Student: Which surface of the target does the binder cover?

Tutor: A largely helical face of a four helix bundle protein from the Microgenomates group, mixing hydrophobic and polar side chains. The structures and outcomes here are all computed from modelled interfaces, not measured.

Student: The target sequence is: MKTYDIHERIYKFTVRVIVLVNKLPKTPSNLVIITQILRSVTSMGANDQEADGTLTKKDFINKFGIVRKENKETNFWLRLIADTNSKEIEKEAIEILAEGKELVAIISSILNKTRKK

The starting minibinder, our first reference, is: MSKKEKLEKTLKKLEKLMKKANKAMQVLLEKYEEGDKKGYYKALAKVKKIADKMADRNLEKAAWEAIIYYPGTEAAERGKKILKILEAKDAQ

Predicted structure:
């Protein structure tokens, strides 16, 4: 059985985004993008950690709903990084974005299944 | 202080916060490589705190003031780029 430890995938995804951010030239436009993606991806990671520690279904759905929202915002900034930087940065951003899109689908499925129970 | 000097101070504050964020990100990556999850989440919280400060709405105001009061300057061009990025986010 494949591991479906969504928390480990989000943890690794967060690191991949941080590594990419470290590579960005500190141009004025990248500075704004870095500000936004750092806010969204760190919020995603923090809320994921909090969701993993919840005791009720209601609290889990609330926290993981925030994870989904911040995941989608992080994906938007990854696309913008890909569109506005060098080909090397673009390639890495697109690879991270692909994982980010998969994570949104998985998180959505988890939330839907949790609501049905 | 002139409006130009106030705008430059605001943008310099953003650059200073970015240097602090870079240091916190370095700690985060070190803790990740060490397998220290407790240290990792402590560093993540620090990066998040700095990032929240950098996402100050006053940056939008500063950008508009640079465009309005100092057209044709580097500050105005920087302001235009900032607003374009913020508008792209709102349009998603």
């Amino acid at each position: 059985m494949k591991t479906y430890d969504i928390h480990e995938r989000i943890y690794k995804f967060t690191v991949r985004v941080i590594v990419l951010v470290n590579k960005l030239p500190k141009t004025p436009s990248n500075l704004v993008i870095i500000t936004q993606i750092l806010r969204s991806v760190t919020s995603m990671g923090a809320n994921d950690q909090e969701a993993d520690g919840t005791l009720t279904k209601k609290d889990f759905i609330n926290k993981f709903g925030i994870v989904r929202k911040e995941n989608k915002e992080t994906n938007f900034w990854l696309r913008l990084i890909a569109d506005t930087n060098s080909k090397e940065i673009e390639k890495e951003a697109i690879e991270i974005l692909a994982e980010g899109k998969e994570l949104v689908a998985i998180i959505s499925s988890i939330l839907n299944k949790t609501r049905k129970k | 202080m002139s409006k130009k000097e106030k705008l430059e101070k605001t943008l310099k504050k953003l650059e200073k916060l970015m240097k602090k964020a870079n240091k916190a990100m370095q700690v985060l990556l070190e803790k990740y490589e060490e397998g220290d999850k407790k240290g990792y989440y402590k560093a993540l919280a620090k990066v998040k705190k700095i990032a929240d400060k950098m996402a100050d709405r006053n940056l939008e105001k500063a950008a508009w003031e640079a465009i309005i009061y100092y057209p044709g300057t580097e500050a105005a061009e920087r302001g235009k780029k900032i607003l374009k990025i913020l508008e792209a986010k709102d349009a998603q």

Rate L28I, Y32I and L86Y together as changes to this binder.

Tutor: Most likely very harmful to predicted binding. In helix 1, I28 still meets target I18, but I32 keeps only target V15, losing the tyrosine's contact with Y11. Position 86, in helix 3, has no lasting contact either way. Losing the ring may matter, and β-branched isoleucine suits helices less well than leucine.

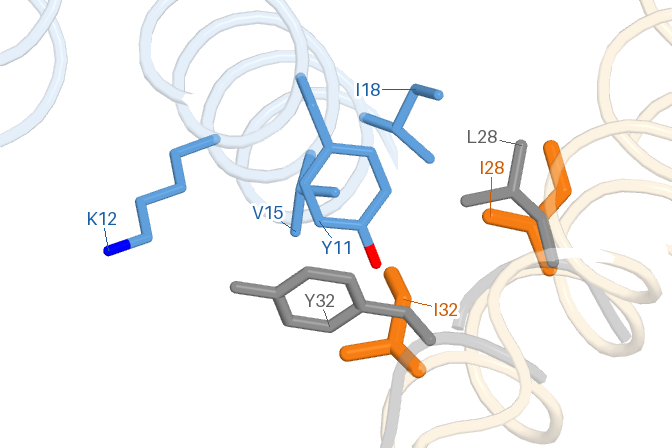
Y32I and L28I near target Y11, V15 and I18, with old side chains gray, new ones orange and target residues blue. Each close-up shows one of several predicted models, with close polar atoms joined by dashes; a bond that most other predictions lack is treated as absent in the text.

Student: What is the net effect of A51L with L86F?

Tutor: A large predicted loss, with no reliable binding pose. A51, in helix 2, sits against target L38 and R39, where leucine may be too bulky, though L86F could contribute.

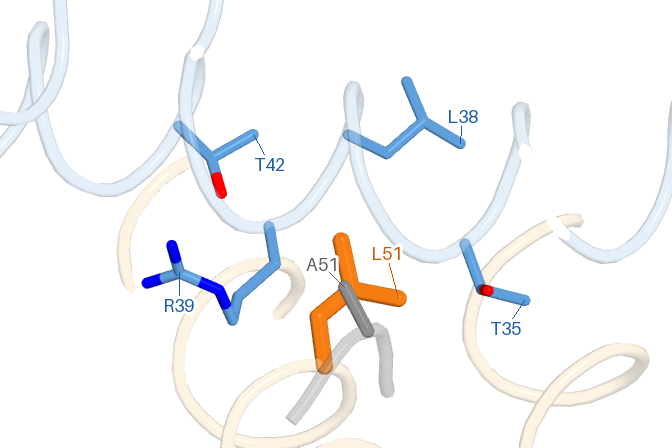
A51L near target T35, L38, R39 and T42.

Student: Do L29M and I85M favour binding?

Tutor: They are predicted to disfavour it. In helix 1, M29 keeps target V19 but trades I18 for V15. In helix 3, M85 meets only L80, giving up target S29, V32, I33 and W77. The flexible methionines may fit less snugly than the branched residues.

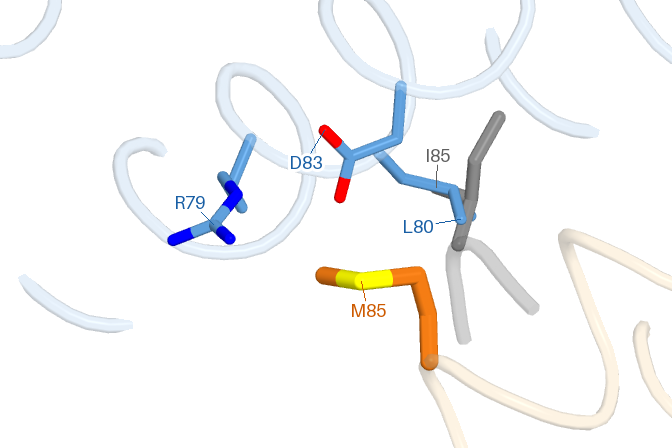
I85M near target R79, L80 and D83, with the old binder laid onto the new pose.

Student: How would you rate M18Q with K48H?

Tutor: Beneficial, the model suggests, and this candidate becomes the reference. In helix 2, H48 keeps the lysine's contacts with target T42 and S43, adds R39, and hydrogen-bonds to T42 and the R39 backbone. In helix 1, Q18 retains target L31 but loses K26 and I34. The histidine's hydrogen bonds are the likelier benefit, although the changes come together.

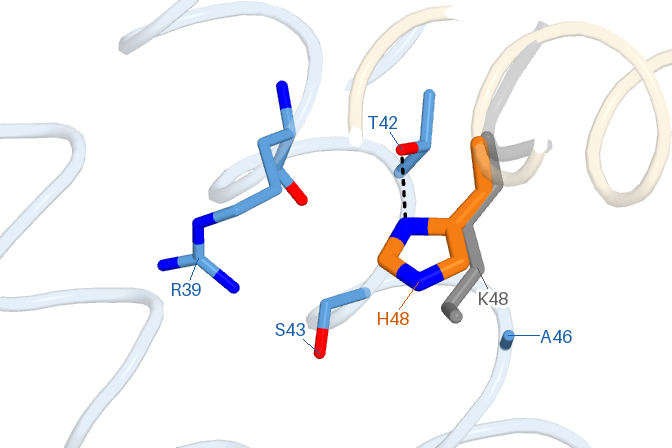
K48H near target R39, T42, S43 and A46.

Student: What do L44Y and I67L do overall?

Tutor: They bring a large computed loss, and the pose becomes uncertain. Both lie in helix 2, where I67 touches target P28 and L44 rests on target T42, G45 and A46. Such small residues bring the target backbone close, perhaps too close for tyrosine.

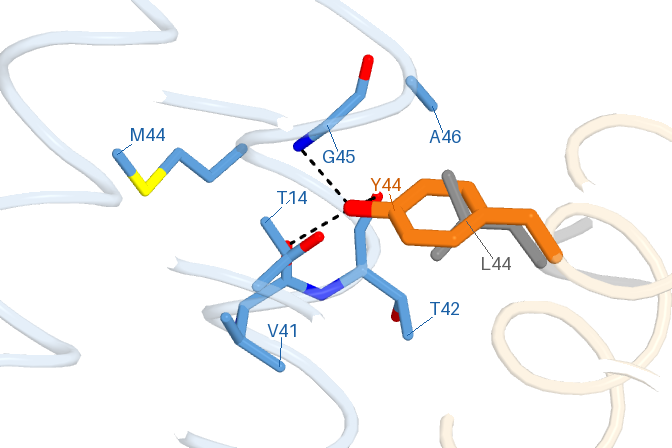
L44Y near target T14, T42, G45 and A46.

Student: Is binding favoured by Q18R with N22D?

Tutor: It is, in the prediction, and both join the reference. R18 reaches target K26 as well as L31, while D22, a turn along helix 1, grazes K26 instead of target N22. Arginine's long stem offers packing and aspartate may complement the lysine's charge, but their shares cannot be separated.

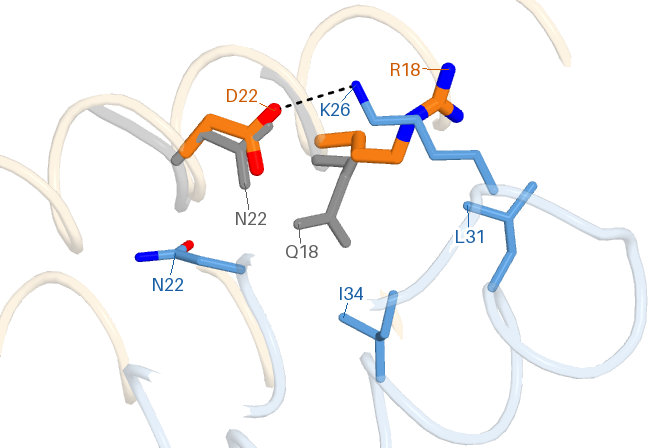
Q18R and N22D near target N22, K26, L31 and I34.

Student: Give me a rating for R18Q with Y40F.

Tutor: Probably harmful, by the model. Q18 still touches target K26 and L31, and F40, in helix 2, meets target Y11 and V15 just as tyrosine does. The contacts don't explain the drop.

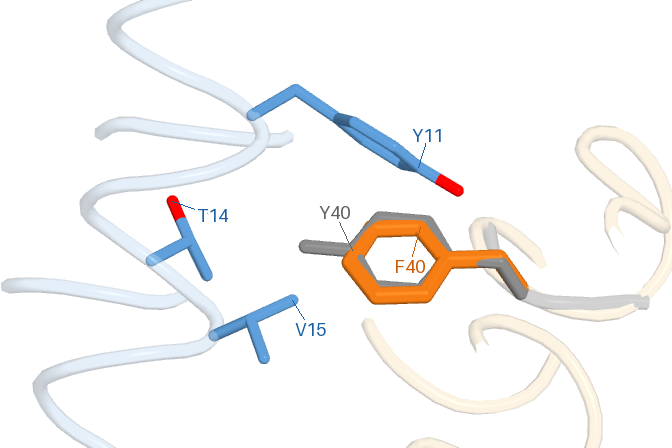
Y40F near target Y11, T14 and V15.

Student: What is the net result of L28A with A51L?

Tutor: A large loss in expected binding. A28 no longer reaches target I18. L51 adds target T35 to L38 and R39, yet binder M25, L29 and L44 each lose a contact. Leucine may wedge the helices apart while alanine leaves a gap.

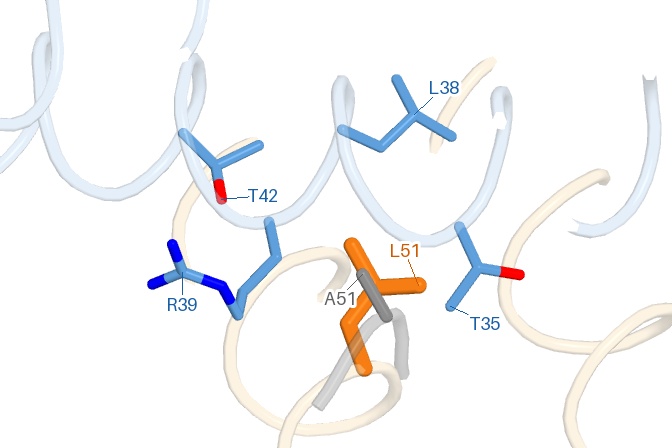
A51L beside target T35, L38, R39 and T42.

Student: Do L44Y, A51G and A55S help or hinder?

Tutor: They strongly hinder predicted binding, leaving no trustworthy pose. All three line helix 2. Besides the tyrosine's bulk, glycine removes the methyl against target L38 and R39 and can loosen a helix. A55 only brushes target T35 and Q36. No single cause is isolated.

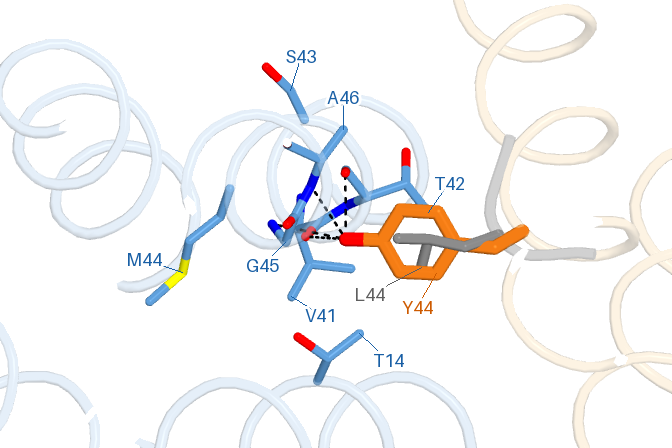
L44Y near target V41, T42, G45 and A46.

Student: How do M25A and A51P rate?

Tutor: Very harmful in the model, which finds no convincing pose. Alanine cannot span target I18, V21 and L38 as M25 does from helix 1, and proline probably distorts helix 2.

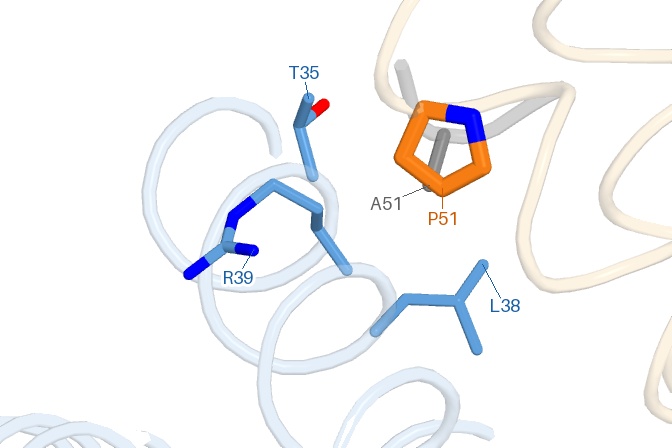
A51P near target T35, L38 and R39.

Student: On balance, what comes of R18W with H48K?

Tutor: A predicted net loss. W18 keeps target L31 and swaps K26 for I34. K48 still touches target T42 and S43 but loses the R39 contact and both hydrogen bonds. That supports a role for histidine, though tryptophan may share the blame.

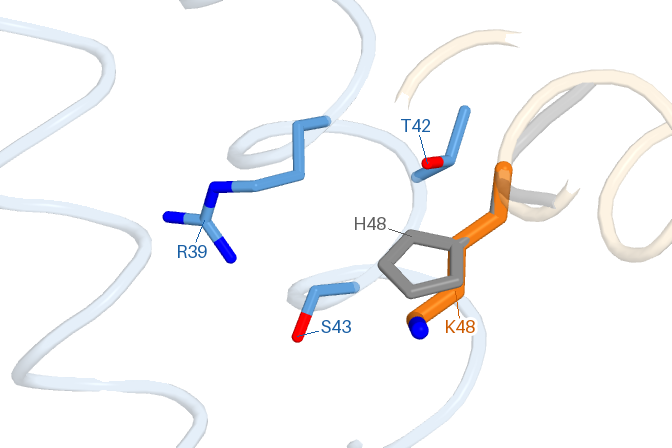
H48K near target R39, T42 and S43.

Student: Do R18Q and N58I favour or disfavour binding?

Tutor: Neither, as modelled, so the reference stands. Q18 loses target K26. In helix 2, I58 exchanges asparagine's hydrogen bond to target T35 for packing against L31, V32 and T35. Isoleucine suits that largely hydrophobic patch, so a gain and a loss may cancel.

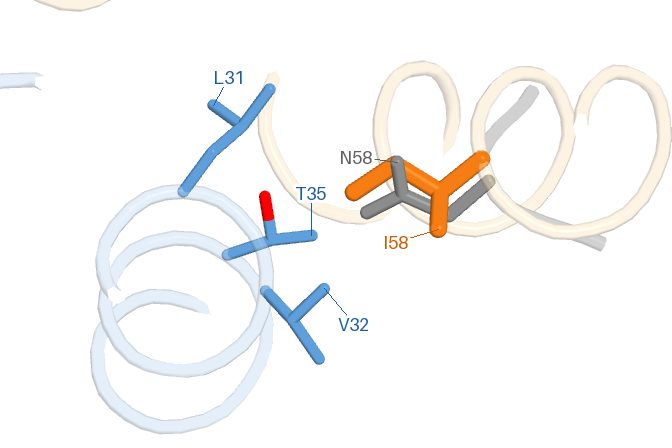
N58I near target L31, V32 and T35.

Student: Rate R18H with L28Y.

Tutor: Most likely neutral for predicted binding, and neither is kept. H18 holds target L31 but not K26. Y28 retains target I18, adds V15 and hydrogen-bonds to its backbone. There seems to be room for a ring here, without an overall benefit in this pairing.

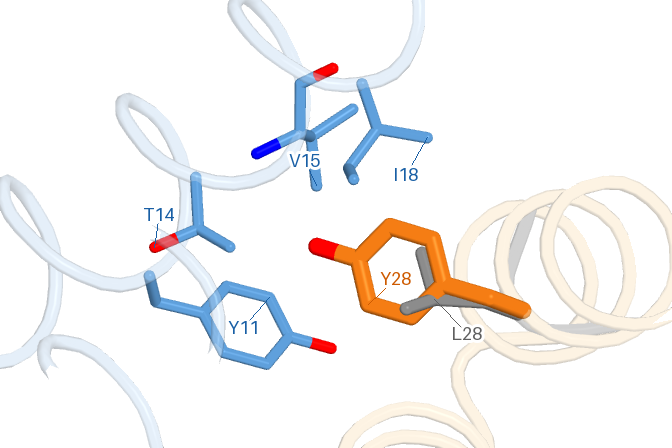
L28Y near target Y11, T14, V15 and I18.

Student: Where do K37R and L44Y leave binding overall?

Tutor: Far weaker, by prediction. In helix 2, R37 preserves the salt bridge to target E8 and adds a hydrogen bond to Y11. Y44 reaches target T14 and hydrogen-bonds to the backbone around G45. But the pose shifts, and binder H48 and N58 lose their hydrogen bonds to target R39 and T35. Every candidate with Y44 fares badly, suggesting the ring fits only by displacing the binder.

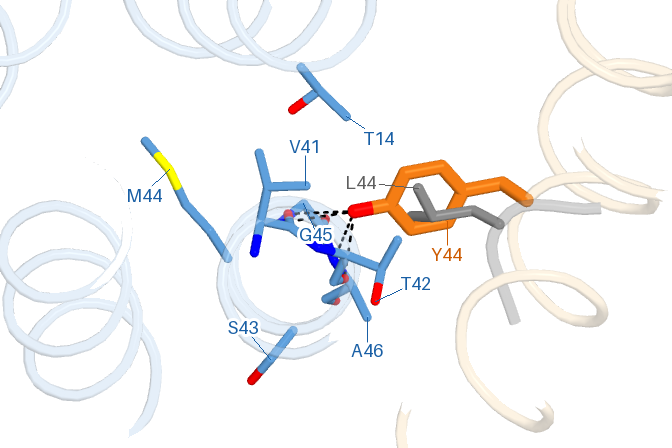
L44Y beside target T14, V41, T42, G45 and A46.

Student: Would M25L with L29V favour binding?

Tutor: The model strongly disfavours it. L25 keeps target I18 and L38 but misses V21, and V29 only skims target I18 and N22, losing V19. Both remain hydrophobic, so reach appears to matter too.

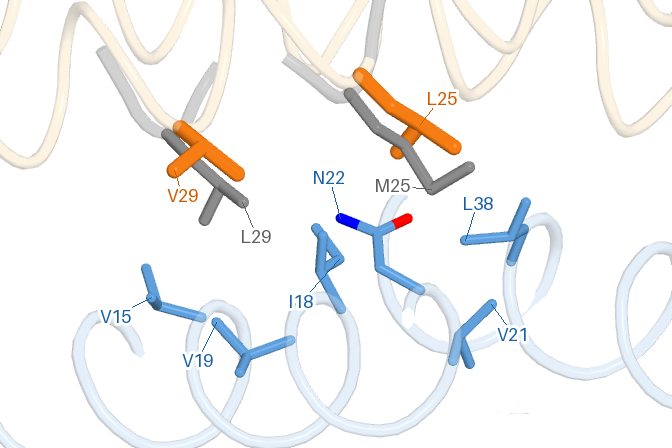
M25L and L29V near target I18, V19, V21, N22 and L38.

Student: Your rating for R18Q with A51Q?

Tutor: Likely very harmful to computed binding. Q18 has no persistent contact, and Q51 keeps target R39 but loses L38. Binder M25, L29 and V47 also shed hydrophobic contacts. Since R18Q appears in milder outcomes, crowding at 51 is the stronger suspect.

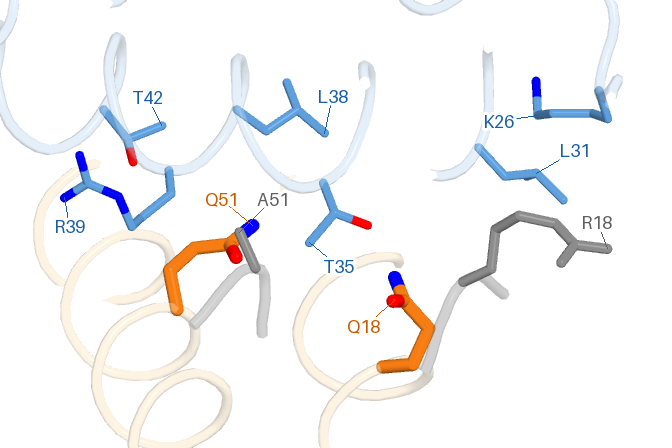
A51Q and R18Q near target K26, L31, L38 and R39.

Student: What is the net effect of A21V, Y40F and N58I?

Tutor: A predicted gain, making this the reference. In helix 1, V21 just reaches target L38, where alanine has no steady contact. F40 stays on target Y11 and V15, and I58 replaces the T35 hydrogen bond with packing on target V32 and T35. Binder L14, Y41 and A55 also gain contacts. Added hydrophobic packing may explain it. The earlier candidates with F40 or I58 also carry R18Q, which may mask a benefit, but no change earns sole credit.

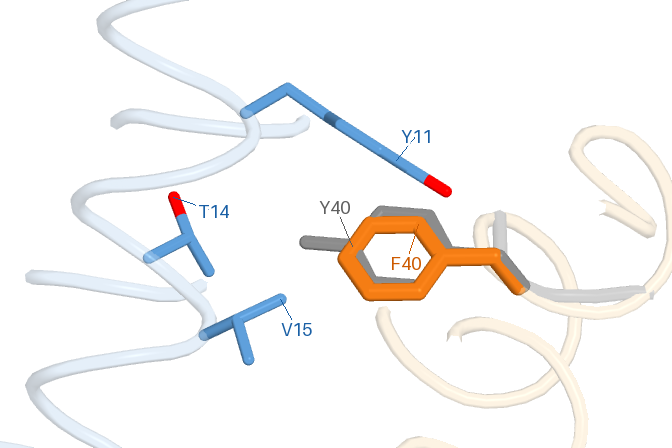
Y40F beside target Y11, T14 and V15.

Student: Do D22N and M25Q work for or against binding?

Tutor: Against, the model predicts. Binder N22 loses the aspartate's faint contact with target K26. Q25 hydrogen-bonds to target N22 and keeps I18 and L38, but loses V21. A polar amide probably serves this hydrophobic patch less well than methionine.

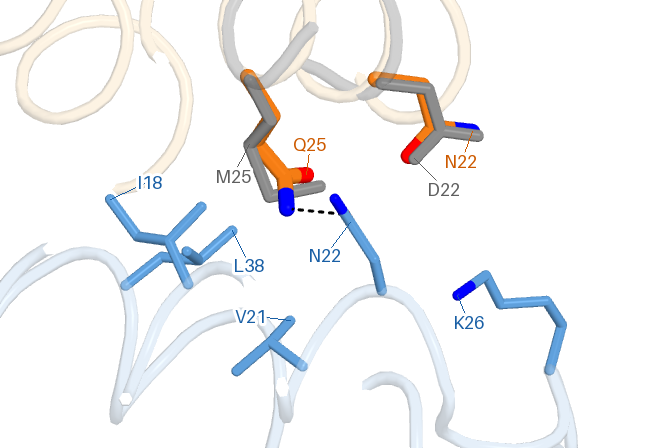
M25Q and D22N near target I18, V21, N22, K26 and L38.

Student: Which design is best overall?

Tutor: The candidate that adds A21V, Y40F and N58I. It also carries M18R, N22D and K48H relative to the start, and is predicted to bind far better, with a confidently modelled interface.

Its sequence is: MSKKEKLEKTLKKLEKLRKKVDKAMQVLLEKYEEGDKKGFYKALAKVHKIADKMADRILEKAAWEAIIYYPGTEAAERGKKILKILEAKDAQ

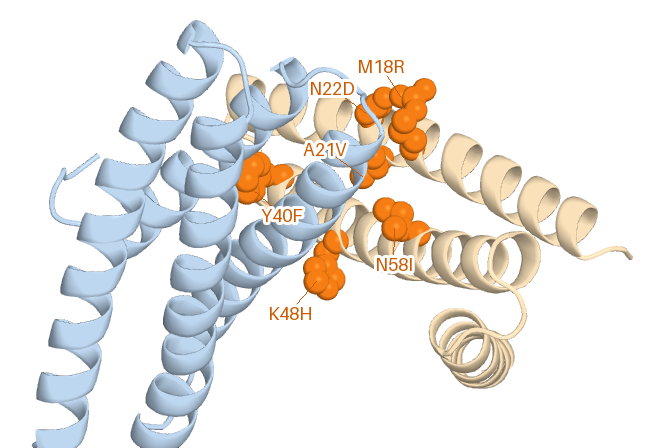
The final complex, with the target pale blue, the binder pale orange and side chains that differ from the start as orange spheres.

Student: So what does this target want from a binder?

Tutor: The predictions favour hydrophobic side chains with enough reach on helix 1: M25, L28 and L29 over target I18, V19, V21 and L38. They favour aromatics at binder 32 and 40 against target Y11 and V15, with K37 pairing with target E8. Along helix 2, the preferred set is leucine at 44, a hydrogen-bonding histidine at 48, alanine at 51 and isoleucine at 58, while D52 forms a salt bridge with target R39. Arginine at 18, beside target L31, and aspartate at 22 accompany the best results.

The predictions discourage tyrosine at 44, shorter or polar residues at 25, shortening 28 or 29, and larger or helix-breaking residues at 51. These preferences are inferred from combined changes, but they suggest that extra contacts help only when the existing fit survives.